The target is a DprA winged helix domain-containing protein from a Spirochaetales bacterium, possibly one domain of it: MELSGTSFPLGSKEARQAVRLVKILKGAKLTTGALGLALECDEATLLPQLIDLELNGVVEYKKGEGWQLRQELSC

The starting binder is a nanobody, numbered sequentially along its chain: QVKLQESGGGLVQPGESLTLSCAVSVRISSLIAAGWYRQAPGKQREMVASIFSSGSARYLDSVKGRFTVSRDNTKNTVKLQMNSLKPEDTAIYYCNAREFYRGELDQYWGQGTQVTVSS

In silico complex, binder last:
């Protein structure tokens, strides 16, 4: 099982949601609204989880297009 | 459009404390997240502390236990209490806010305030 890259405690509802978010975003770019529909979860609940993943470098948000997994980390 | 104005930076000695404040032009309760980033010369900007609409806060590991982020909904400000300052905390500190409006997540930055920790 792949870890979510989240700062929330393992086994928490937030950590389980982060795993689902990463799985849905594999190979996809989805708006916050589309993610809410797919997960049957309102946007206000998802956004802290998405921002946490963004801060961990796992996802990125592109205005007008939505969320996607970070494609490559340059270093 | 959200405007952010930082204050409280300055020059201090190691071990001293500073409080940064960020005045926000919209109701702070409308923000999903607000917080502080910093950038030292020659380095990339890094998250220092963020506070979410839930009241949860998240910190850079190297400042955890020394820095505290908070919001004051009455004064409409985001604050960063910085204790036990070290020379490596020297940087320009930027206020940041994330607003969700009409299906879009927007990000706003302040102009920055310099914090210098030096003997």
């Amino acid at each position: 099982m792949e870890l979510s890259g989240t700062s929330f405690p393992l086994g928490s509802k937030e950590a389980r949601q982060a795993v689902r978010l990463v799985k849905i975003l594999k190979g996809a770019k989805l708006t916050t609204g589309a993610l809410g529909l797919a997960l049957e979860c309102d946007e206000a609940t998802l956004l802290p989880q998405l921002i946490d993943l963004e801060l961990n470098g796992v996802v990125e948000y592109k205005k007008g297009e939505g969320w996607q997994l970070r494609q490559e980390l340059s270093c | 459009q959200v405007k952010l104005q930082e204050s409280g930076g300055g020059l201090v000695q190691p071990g001293e404390s500073l409080t940064l404040s960020c005045a926000v032009s919209v109701r702070i309760s409308s923000l999903i997240a607000a917080g502080w980033y910093r950038q030292a010369p020659g380095k990339q900007r890094e998250m220092v502390a963020s506070i979410f609409s839930s009241g949860s806060a998240r910190y850079l590991d190297s400042v955890k236990g020394r820095f505290t982020v908070s919001r004051d909904n009455t004064k409409n400000t985001v604050k960063l209490q910085m204790n036990s300052l070290k020379p490596e905390d020297t940087a320009i500190y930027y206020c940041n806010a994330r607003e969700f409006y009409r299906g879009e997540l927007d990000q706003y930055w302040g102009q920055g305030t310099q914090v210098t920790v030096s003997s």

All structures and effects on binding here come from computational prediction, and none is measured.

The nanobody lies across a helical face of the target. Its Ile32 (CDR1), Met47 (framework) and Phe52 (CDR2) cover a nonpolar stretch formed by the target's Leu47, Pro48, Ile51 and Leu55, with CDR2's Arg58 alongside. In CDR3, Arg98 forms a salt bridge with target Glu54, Phe100 rests against helical residues, and Glu104, Leu105 and Asp106 reach the target's strands and the loop between them.

Each trial mutates the binder and is compared with the baseline, the best design so far.

Trial 1. What happens on changing arginine 58 to lysine and phenylalanine 100 to isoleucine? Arg58 touches the target's Ser7 and Leu55, hydrogen-bonds to Asn56 and the Asp52 backbone, and forms a salt bridge with Asp52. Phe100 lies against target Thr32, Glu43 and Leu47.

Result: Predicted affinity decreases sharply, and no reliable binding position emerges. Lysine keeps the charge but lacks arginine's broad hydrogen-bonding group, while isoleucine has less reach than a ring. Either could matter.

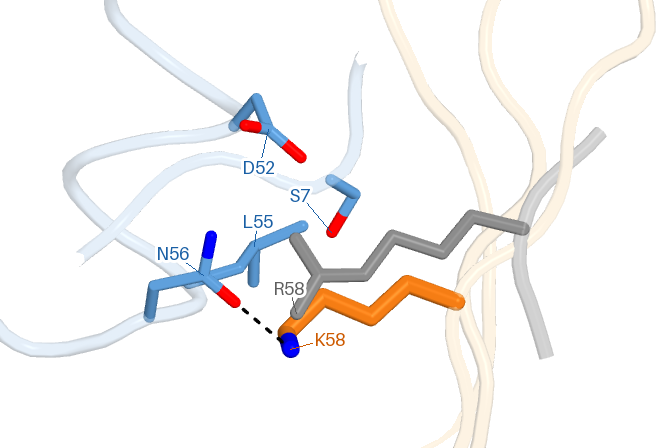
Arginine 58 to lysine near target Ser7, Asp52, Leu55 and Asn56, with the old side chain gray, the new one orange and target residues blue. These views use one predicted model apiece and draw its polar contacts as dashes; the text follows the consensus of the predictions, so the two can differ.

Trial 2. What about phenylalanine 52 to isoleucine with arginine 58 to tyrosine? In CDR2, Phe52 covers target Pro48 and Ile51, while Arg58 makes its polar links to target Asp52 and Asn56.

Result: The variant ranks higher and becomes the baseline. Ile52 keeps the same partners. Tyr58 gives up the salt bridge but hydrogen-bonds to target Asp52 and rests against it and Leu55. The binder's Ser50 replaces Met47 against target Leu55, and its Leu105 leaves target Ile51. CDR2 may fit more snugly, though neither mutation can be credited alone.

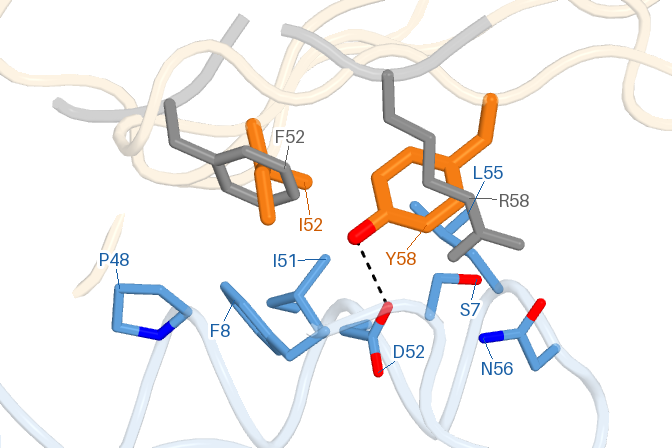
Phenylalanine 52 to isoleucine and arginine 58 to tyrosine near target Pro48, Ile51, Asp52 and Leu55.

Trial 3. How does phenylalanine 100 to isoleucine fare by itself? The CDR3 ring spans target Thr32, Glu43 and Leu47.

Result: It is a poorer predicted binder. Ile100 retains only target Leu47, suggesting that this site needs the reach of a ring as well as nonpolar character.

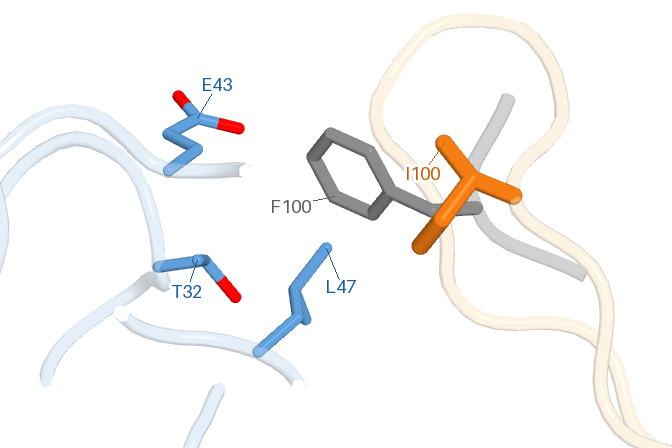
Phenylalanine 100 to isoleucine near target Thr32, Glu43 and Leu47.

Trial 4. What follows from serine 50 to tryptophan and glutamate 104 to leucine? CDR2's Ser50 touches target Leu55. CDR3's Glu104 hydrogen-bonds to target Tyr61 and the Gly64 backbone.

Result: The pair is predicted to be severely damaging, leaving the binder's placement uncertain. Tryptophan may not fit where serine sits, and a leucine side chain cannot form hydrogen bonds.

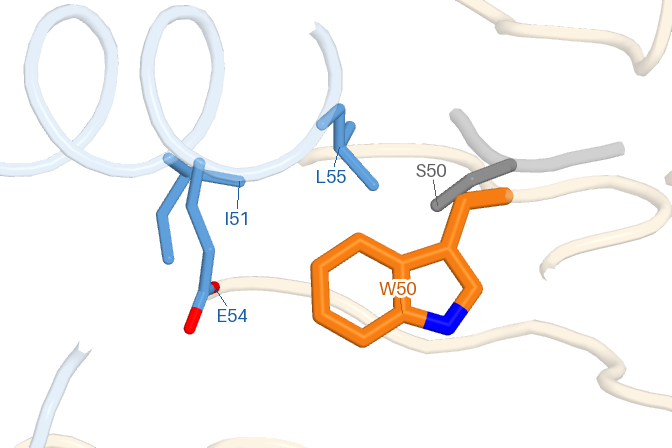
Serine 50 to tryptophan near target Ile51, Glu54 and Leu55.

Trial 5. How does the design respond to serine 50 to phenylalanine and leucine 105 to tryptophan? Ser50 meets target Leu55. Leu105, in CDR3, nestles against target Tyr61 and Trp67, and its backbone hydrogen-bonds to Tyr61.

Result: This design is far inferior by the score, with no dependable model of the complex. Both mutations add bulk where the chains already meet, so crowding at either site is plausible.

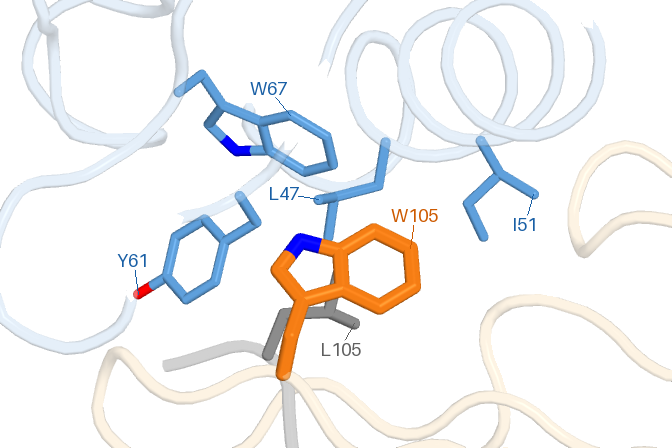
Leucine 105 to tryptophan near target Leu47, Ile51, Tyr61 and Trp67.

Trial 6. What is the effect of tyrosine 58 to glutamate and leucine 105 to glycine? Tyr58 engages target Asp52 and Leu55, and Leu105 lies against target Tyr61 and Trp67.

Result: Predicted affinity decreases steeply, and the docking is unresolved. Glutamate would bring a negative charge near target Asp52, while glycine removes the side chain that covers the aromatic pair.

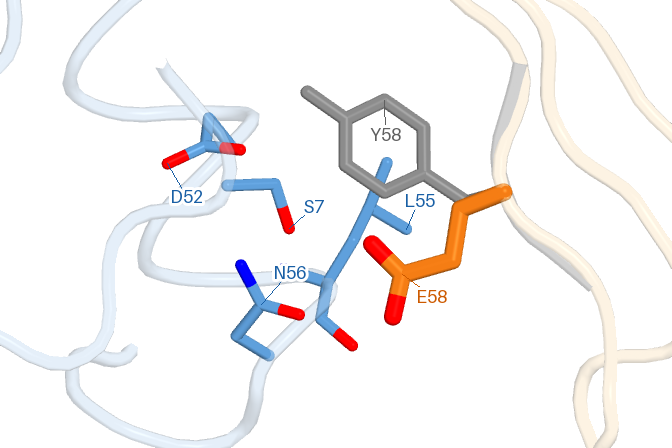
Tyrosine 58 to glutamate, laid onto the baseline's pose, near target Ser7, Asp52, Leu55 and Asn56.

Trial 7. What comes of phenylalanine 100 to tryptophan and glutamate 104 to tryptophan? Phe100 touches target Thr32, Glu43 and Leu47, while Glu104 hydrogen-bonds to target Tyr61 and Gly64.

Result: The variant ranks lower. Trp100 keeps target Thr32 and Leu47 but loses Glu43. Trp104 leans on target Lys63 and Gly64 without the hydrogen bonds. The extra ring surface apparently does not repay these losses.

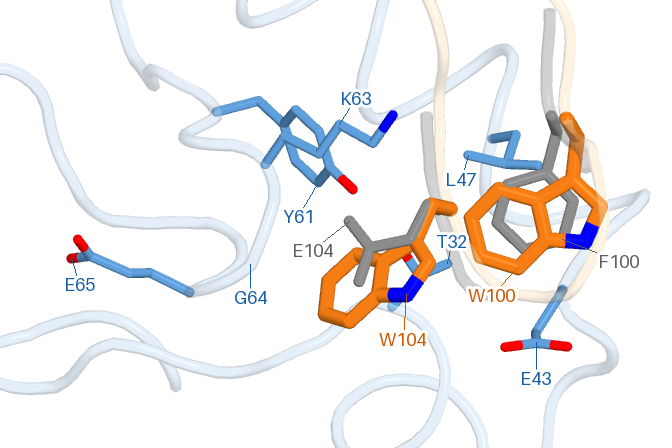
Phenylalanine 100 and glutamate 104, each to tryptophan, near target Thr32, Glu43, Leu47, Tyr61, Lys63 and Gly64.

Trial 8. And phenylalanine 100 to tyrosine with glutamate 104 to threonine? Again the starting points are the ring against target Thr32, Glu43 and Leu47 and the hydrogen bonds to target Tyr61 and Gly64.

Result: This is a poorer predicted binder. Tyr100 gains a hydrogen bond to target Glu43 and keeps Leu47, but loses Thr32. Thr104, probably too short, makes no lasting contact. The binder's Ile32 also shifts from target Ile51 to Pro48. The cost cannot be assigned to one mutation.

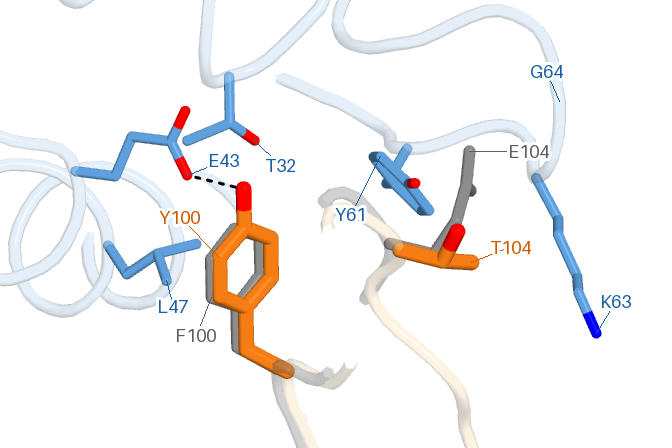
Phenylalanine 100 to tyrosine and glutamate 104 to threonine near target Thr32, Glu43, Leu47, Tyr61 and Gly64.

Trial 9. What happens with serine 50 to arginine and tyrosine 58 to phenylalanine? Both CDR2 residues touch target Leu55, and Tyr58 also lies against Asp52 and hydrogen-bonds to it.

Result: The variant ranks much lower and has no trustworthy bound arrangement. Phenylalanine removes only a hydroxyl, whereas arginine puts bulk and charge beside a nonpolar residue. Every design with a larger residue at 50 has lost its placement, which casts suspicion there, although each carries a second mutation.

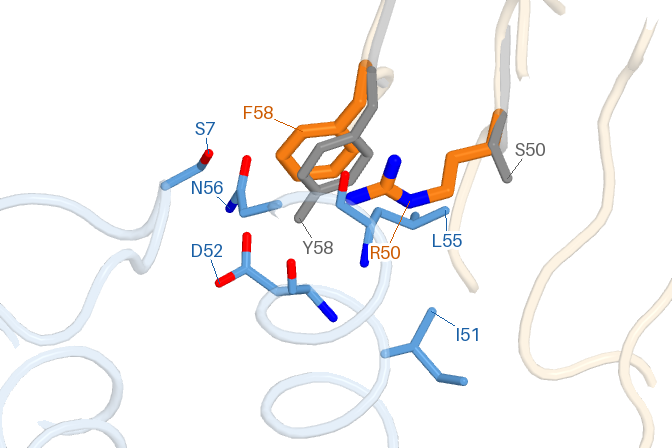
Serine 50 to arginine and tyrosine 58 to phenylalanine, laid onto the baseline's pose, near target Ile51, Asp52 and Leu55.

Trial 10. What does serine 53 to aspartate do? This CDR2 serine only grazes target Pro48.

Result: Predicted affinity decreases. Asp53 is just as marginal a neighbor of the proline, so the contacts do not explain the loss.

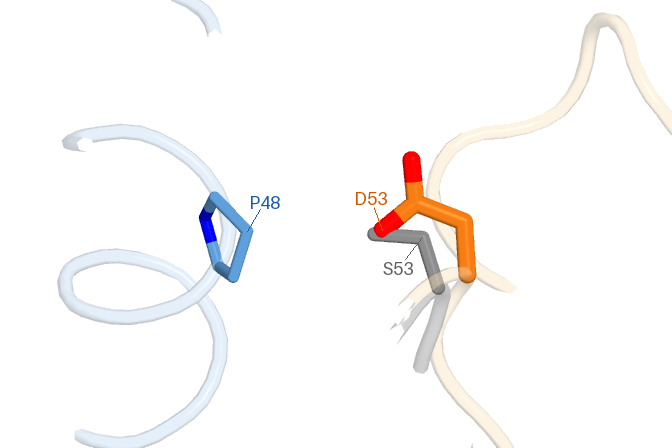
Serine 53 to aspartate near target Pro48.

Trial 11. How do tyrosine 58 to tryptophan and leucine 105 to glutamine fare? Tyr58 meets target Asp52 and Leu55, and Leu105 meets target Tyr61 and Trp67.

Result: Together they are predicted to be highly damaging, and the binder finds no convincing position. The larger ring may fit badly at 58, or a polar amide may suit the target's aromatic pair poorly.

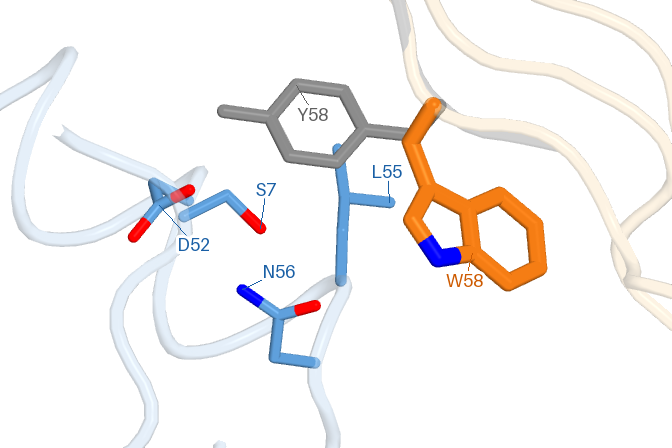
Tyrosine 58 to tryptophan, laid onto the baseline's pose, near target Ser7, Asp52, Leu55 and Asn56.

Trial 12. What about tyrosine 58 to phenylalanine with leucine 105 to valine? Tyr58 offers target Asp52 a hydrogen bond and covers Leu55, while Leu105 rests on target Tyr61 and Trp67.

Result: The pair is predicted to be tolerated, ranking about level, and the baseline stays. Phe58 lacks the hydrogen bond but touches target Ser7, Asp52 and Leu55. Val105 preserves leucine's contacts, including the backbone hydrogen bond. The ring at 58 seems to matter more than its hydroxyl, which points to Arg50 as the main problem in trial 9.

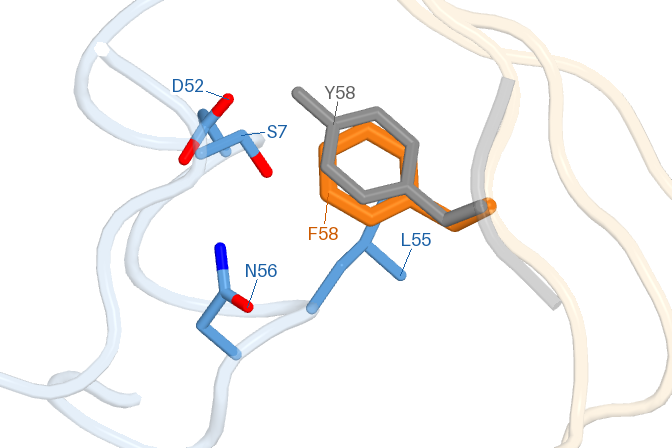
Tyrosine 58 to phenylalanine near target Ser7, Asp52, Leu55 and Asn56.

Trial 13. What is the effect of aspartate 106 to tyrosine? This CDR3 aspartate forms a salt bridge with target Lys63.

Result: The design is inferior by the score. Tyr106 lies against the lysine without a charge pair, and the binder's Phe100 loses target Thr32. The rigid ring may nudge CDR3 out of place, so the missing salt bridge need not be the cause.

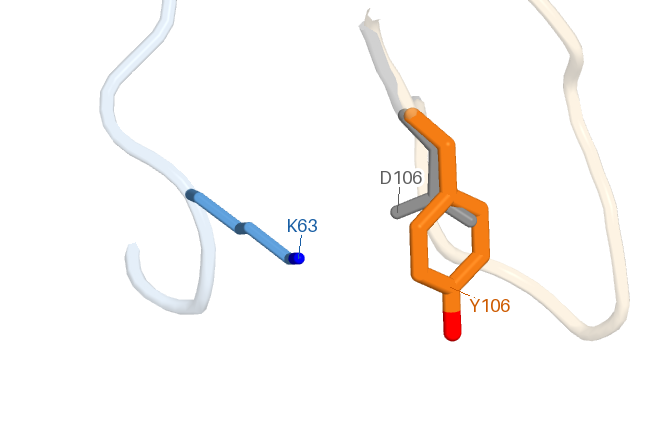
Aspartate 106 to tyrosine near target Lys63.

Trial 14. What follows from serine 56 to leucine? Ser56, in CDR2, just brushes Phe8 in a loop near the target's N-terminus.

Result: Predicted affinity increases, and this becomes the baseline. Leu56 reaches target Ser7 and Phe8, and the binder's Ser54 now touches Phe8 too. A longer nonpolar side chain probably helps bury that ring, extending the interface.

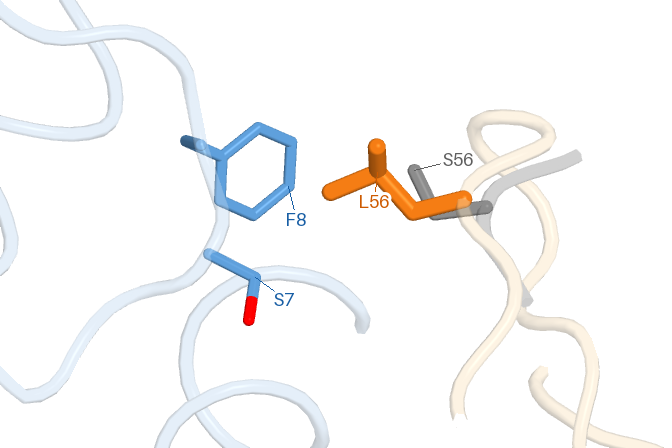
Serine 56 to leucine near target Ser7 and Phe8.

Trial 15. How does leucine 56 to valine compare? Leu56 sits against target Ser7 and Phe8.

Result: It ranks lower. Val56 holds no persistent contact with the target. Valine is nonpolar but one carbon shorter, so reach appears to be what both it and serine lack.

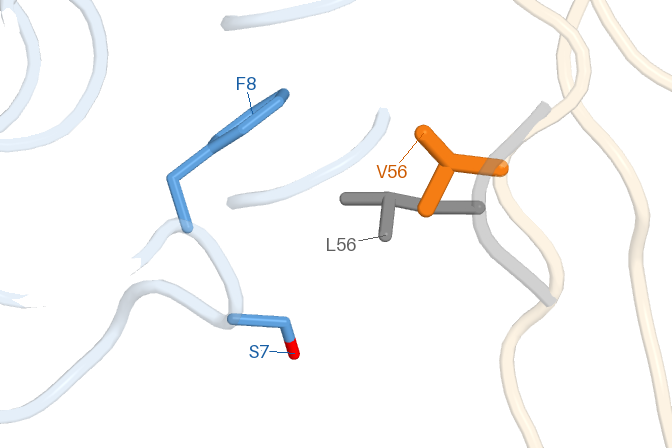
Leucine 56 to valine near target Ser7 and Phe8.

Trial 16. What comes of isoleucine 52 to tryptophan and phenylalanine 100 to arginine? In the present baseline, Ile52 touches target Phe8, Pro48 and Ile51. Phe100 spans target Thr32, Glu43 and Leu47.

Result: This is a far poorer predicted binder, with no settled placement. Tryptophan may overfill the space at 52. Arginine could in principle pair with target Glu43, but it gives up the nonpolar ring beside Leu47.

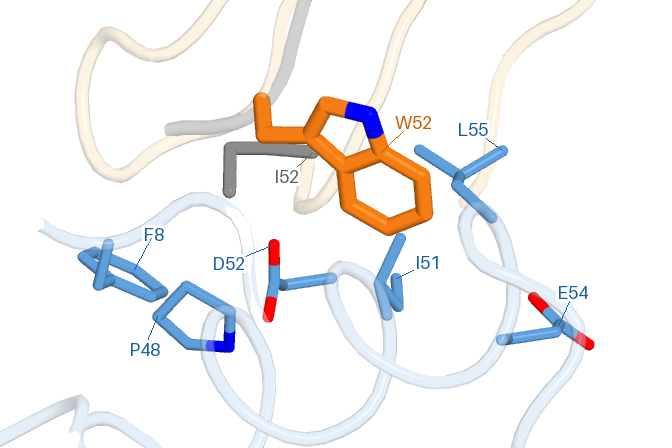
Isoleucine 52 to tryptophan, laid onto the baseline's pose, near target Phe8, Pro48, Ile51 and Leu55.

Trial 17. What happens with tyrosine 58 to threonine and leucine 105 to isoleucine? Tyr58 now covers target Ser7, Asp52 and Leu55 and hydrogen-bonds to Asp52. Leu105 lies against target Tyr61 and Trp67.

Result: Predicted affinity decreases. Thr58 hydrogen-bonds to target Ser7 and keeps Leu55 but loses Asp52, and the binder's Ser54 leaves target Phe8. Ile105 retains leucine's contacts and adds target Leu47, so the missing ring at 58 is the likelier cause.

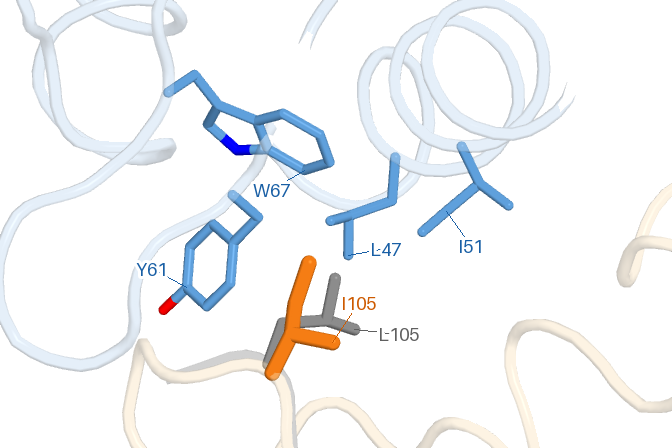
Leucine 105 to isoleucine near target Leu47, Ile51, Tyr61 and Trp67.

Trial 18. How does the design respond to isoleucine 32 to phenylalanine and aspartate 106 to methionine? CDR1's Ile32 now touches target Leu47 and Pro48, and Asp106 pairs with target Lys63.

Result: The variant is far superior by the score and becomes the baseline. Phe32 keeps both partners and adds target Ala44. Met106 trades the salt bridge for packing against the lysine. The binder's Glu104 also settles against target Tyr61, and its Leu105 against target Leu47. The ring may cover the helix more fully, and flexible methionine may fit where tyrosine fares poorly, but their contributions cannot be separated.

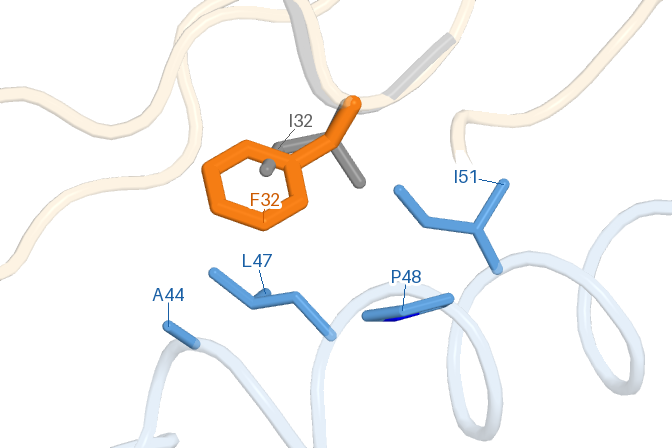
Isoleucine 32 to phenylalanine near target Ala44, Leu47, Pro48 and Ile51.

The design from trial 18 is the best overall, ranking far higher than the start and with a confidently predicted interface. It carries isoleucine 32 to phenylalanine, phenylalanine 52 to isoleucine, serine 56 to leucine, arginine 58 to tyrosine and aspartate 106 to methionine.

Final sequence: QVKLQESGGGLVQPGESLTLSCAVSVRISSLFAAGWYRQAPGKQREMVASIISSGLAYYLDSVKGRFTVSRDNTKNTVKLQMNSLKPEDTAIYYCNAREFYRGELMQYWGQGTQVTVSS

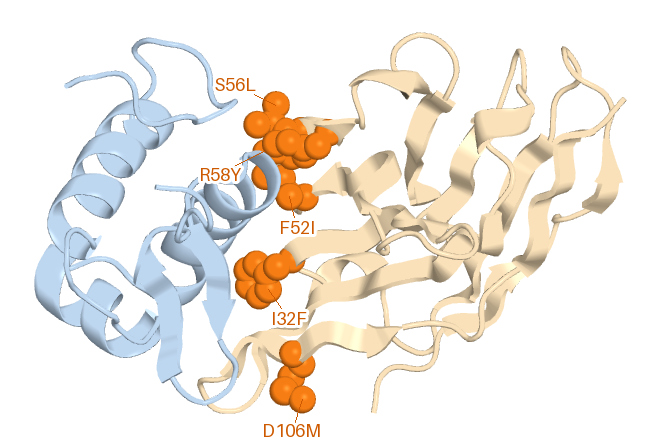
The whole final complex, with the target pale blue, the binder pale orange and side chains that differ from the start as orange spheres.

For this target, the predictions favor well-fitted nonpolar coverage of the helical face from Ala44 to Leu55. The binder supplies it with phenylalanines at 32 and 100, isoleucine at 52, and the small Ala33 and Ser50 against target Ile51 and Leu55. Position 56 needs leucine's reach toward target Phe8, and position 58 does best with a single aromatic ring over target Asp52 and Leu55. At 105, a branched aliphatic side chain suits target Tyr61 and Trp67.

The favored design keeps Glu104's hydrogen bonds to target Tyr61 and Gly64, along with the salt bridge from Arg98 to target Glu54, which no trial tests. It does without the original salt bridges at 58 and 106, with methionine at 106 lying against target Lys63.

Single mutations argue against aspartate at 53, valine at 56, isoleucine at 100 and tyrosine at 106. With less certainty, because the mutations come in pairs, the predictions also discourage bulk at 50, tryptophan at 52 or 58, an acidic or short residue at 58, replacement of Glu104, and glycine, glutamine or tryptophan at 105.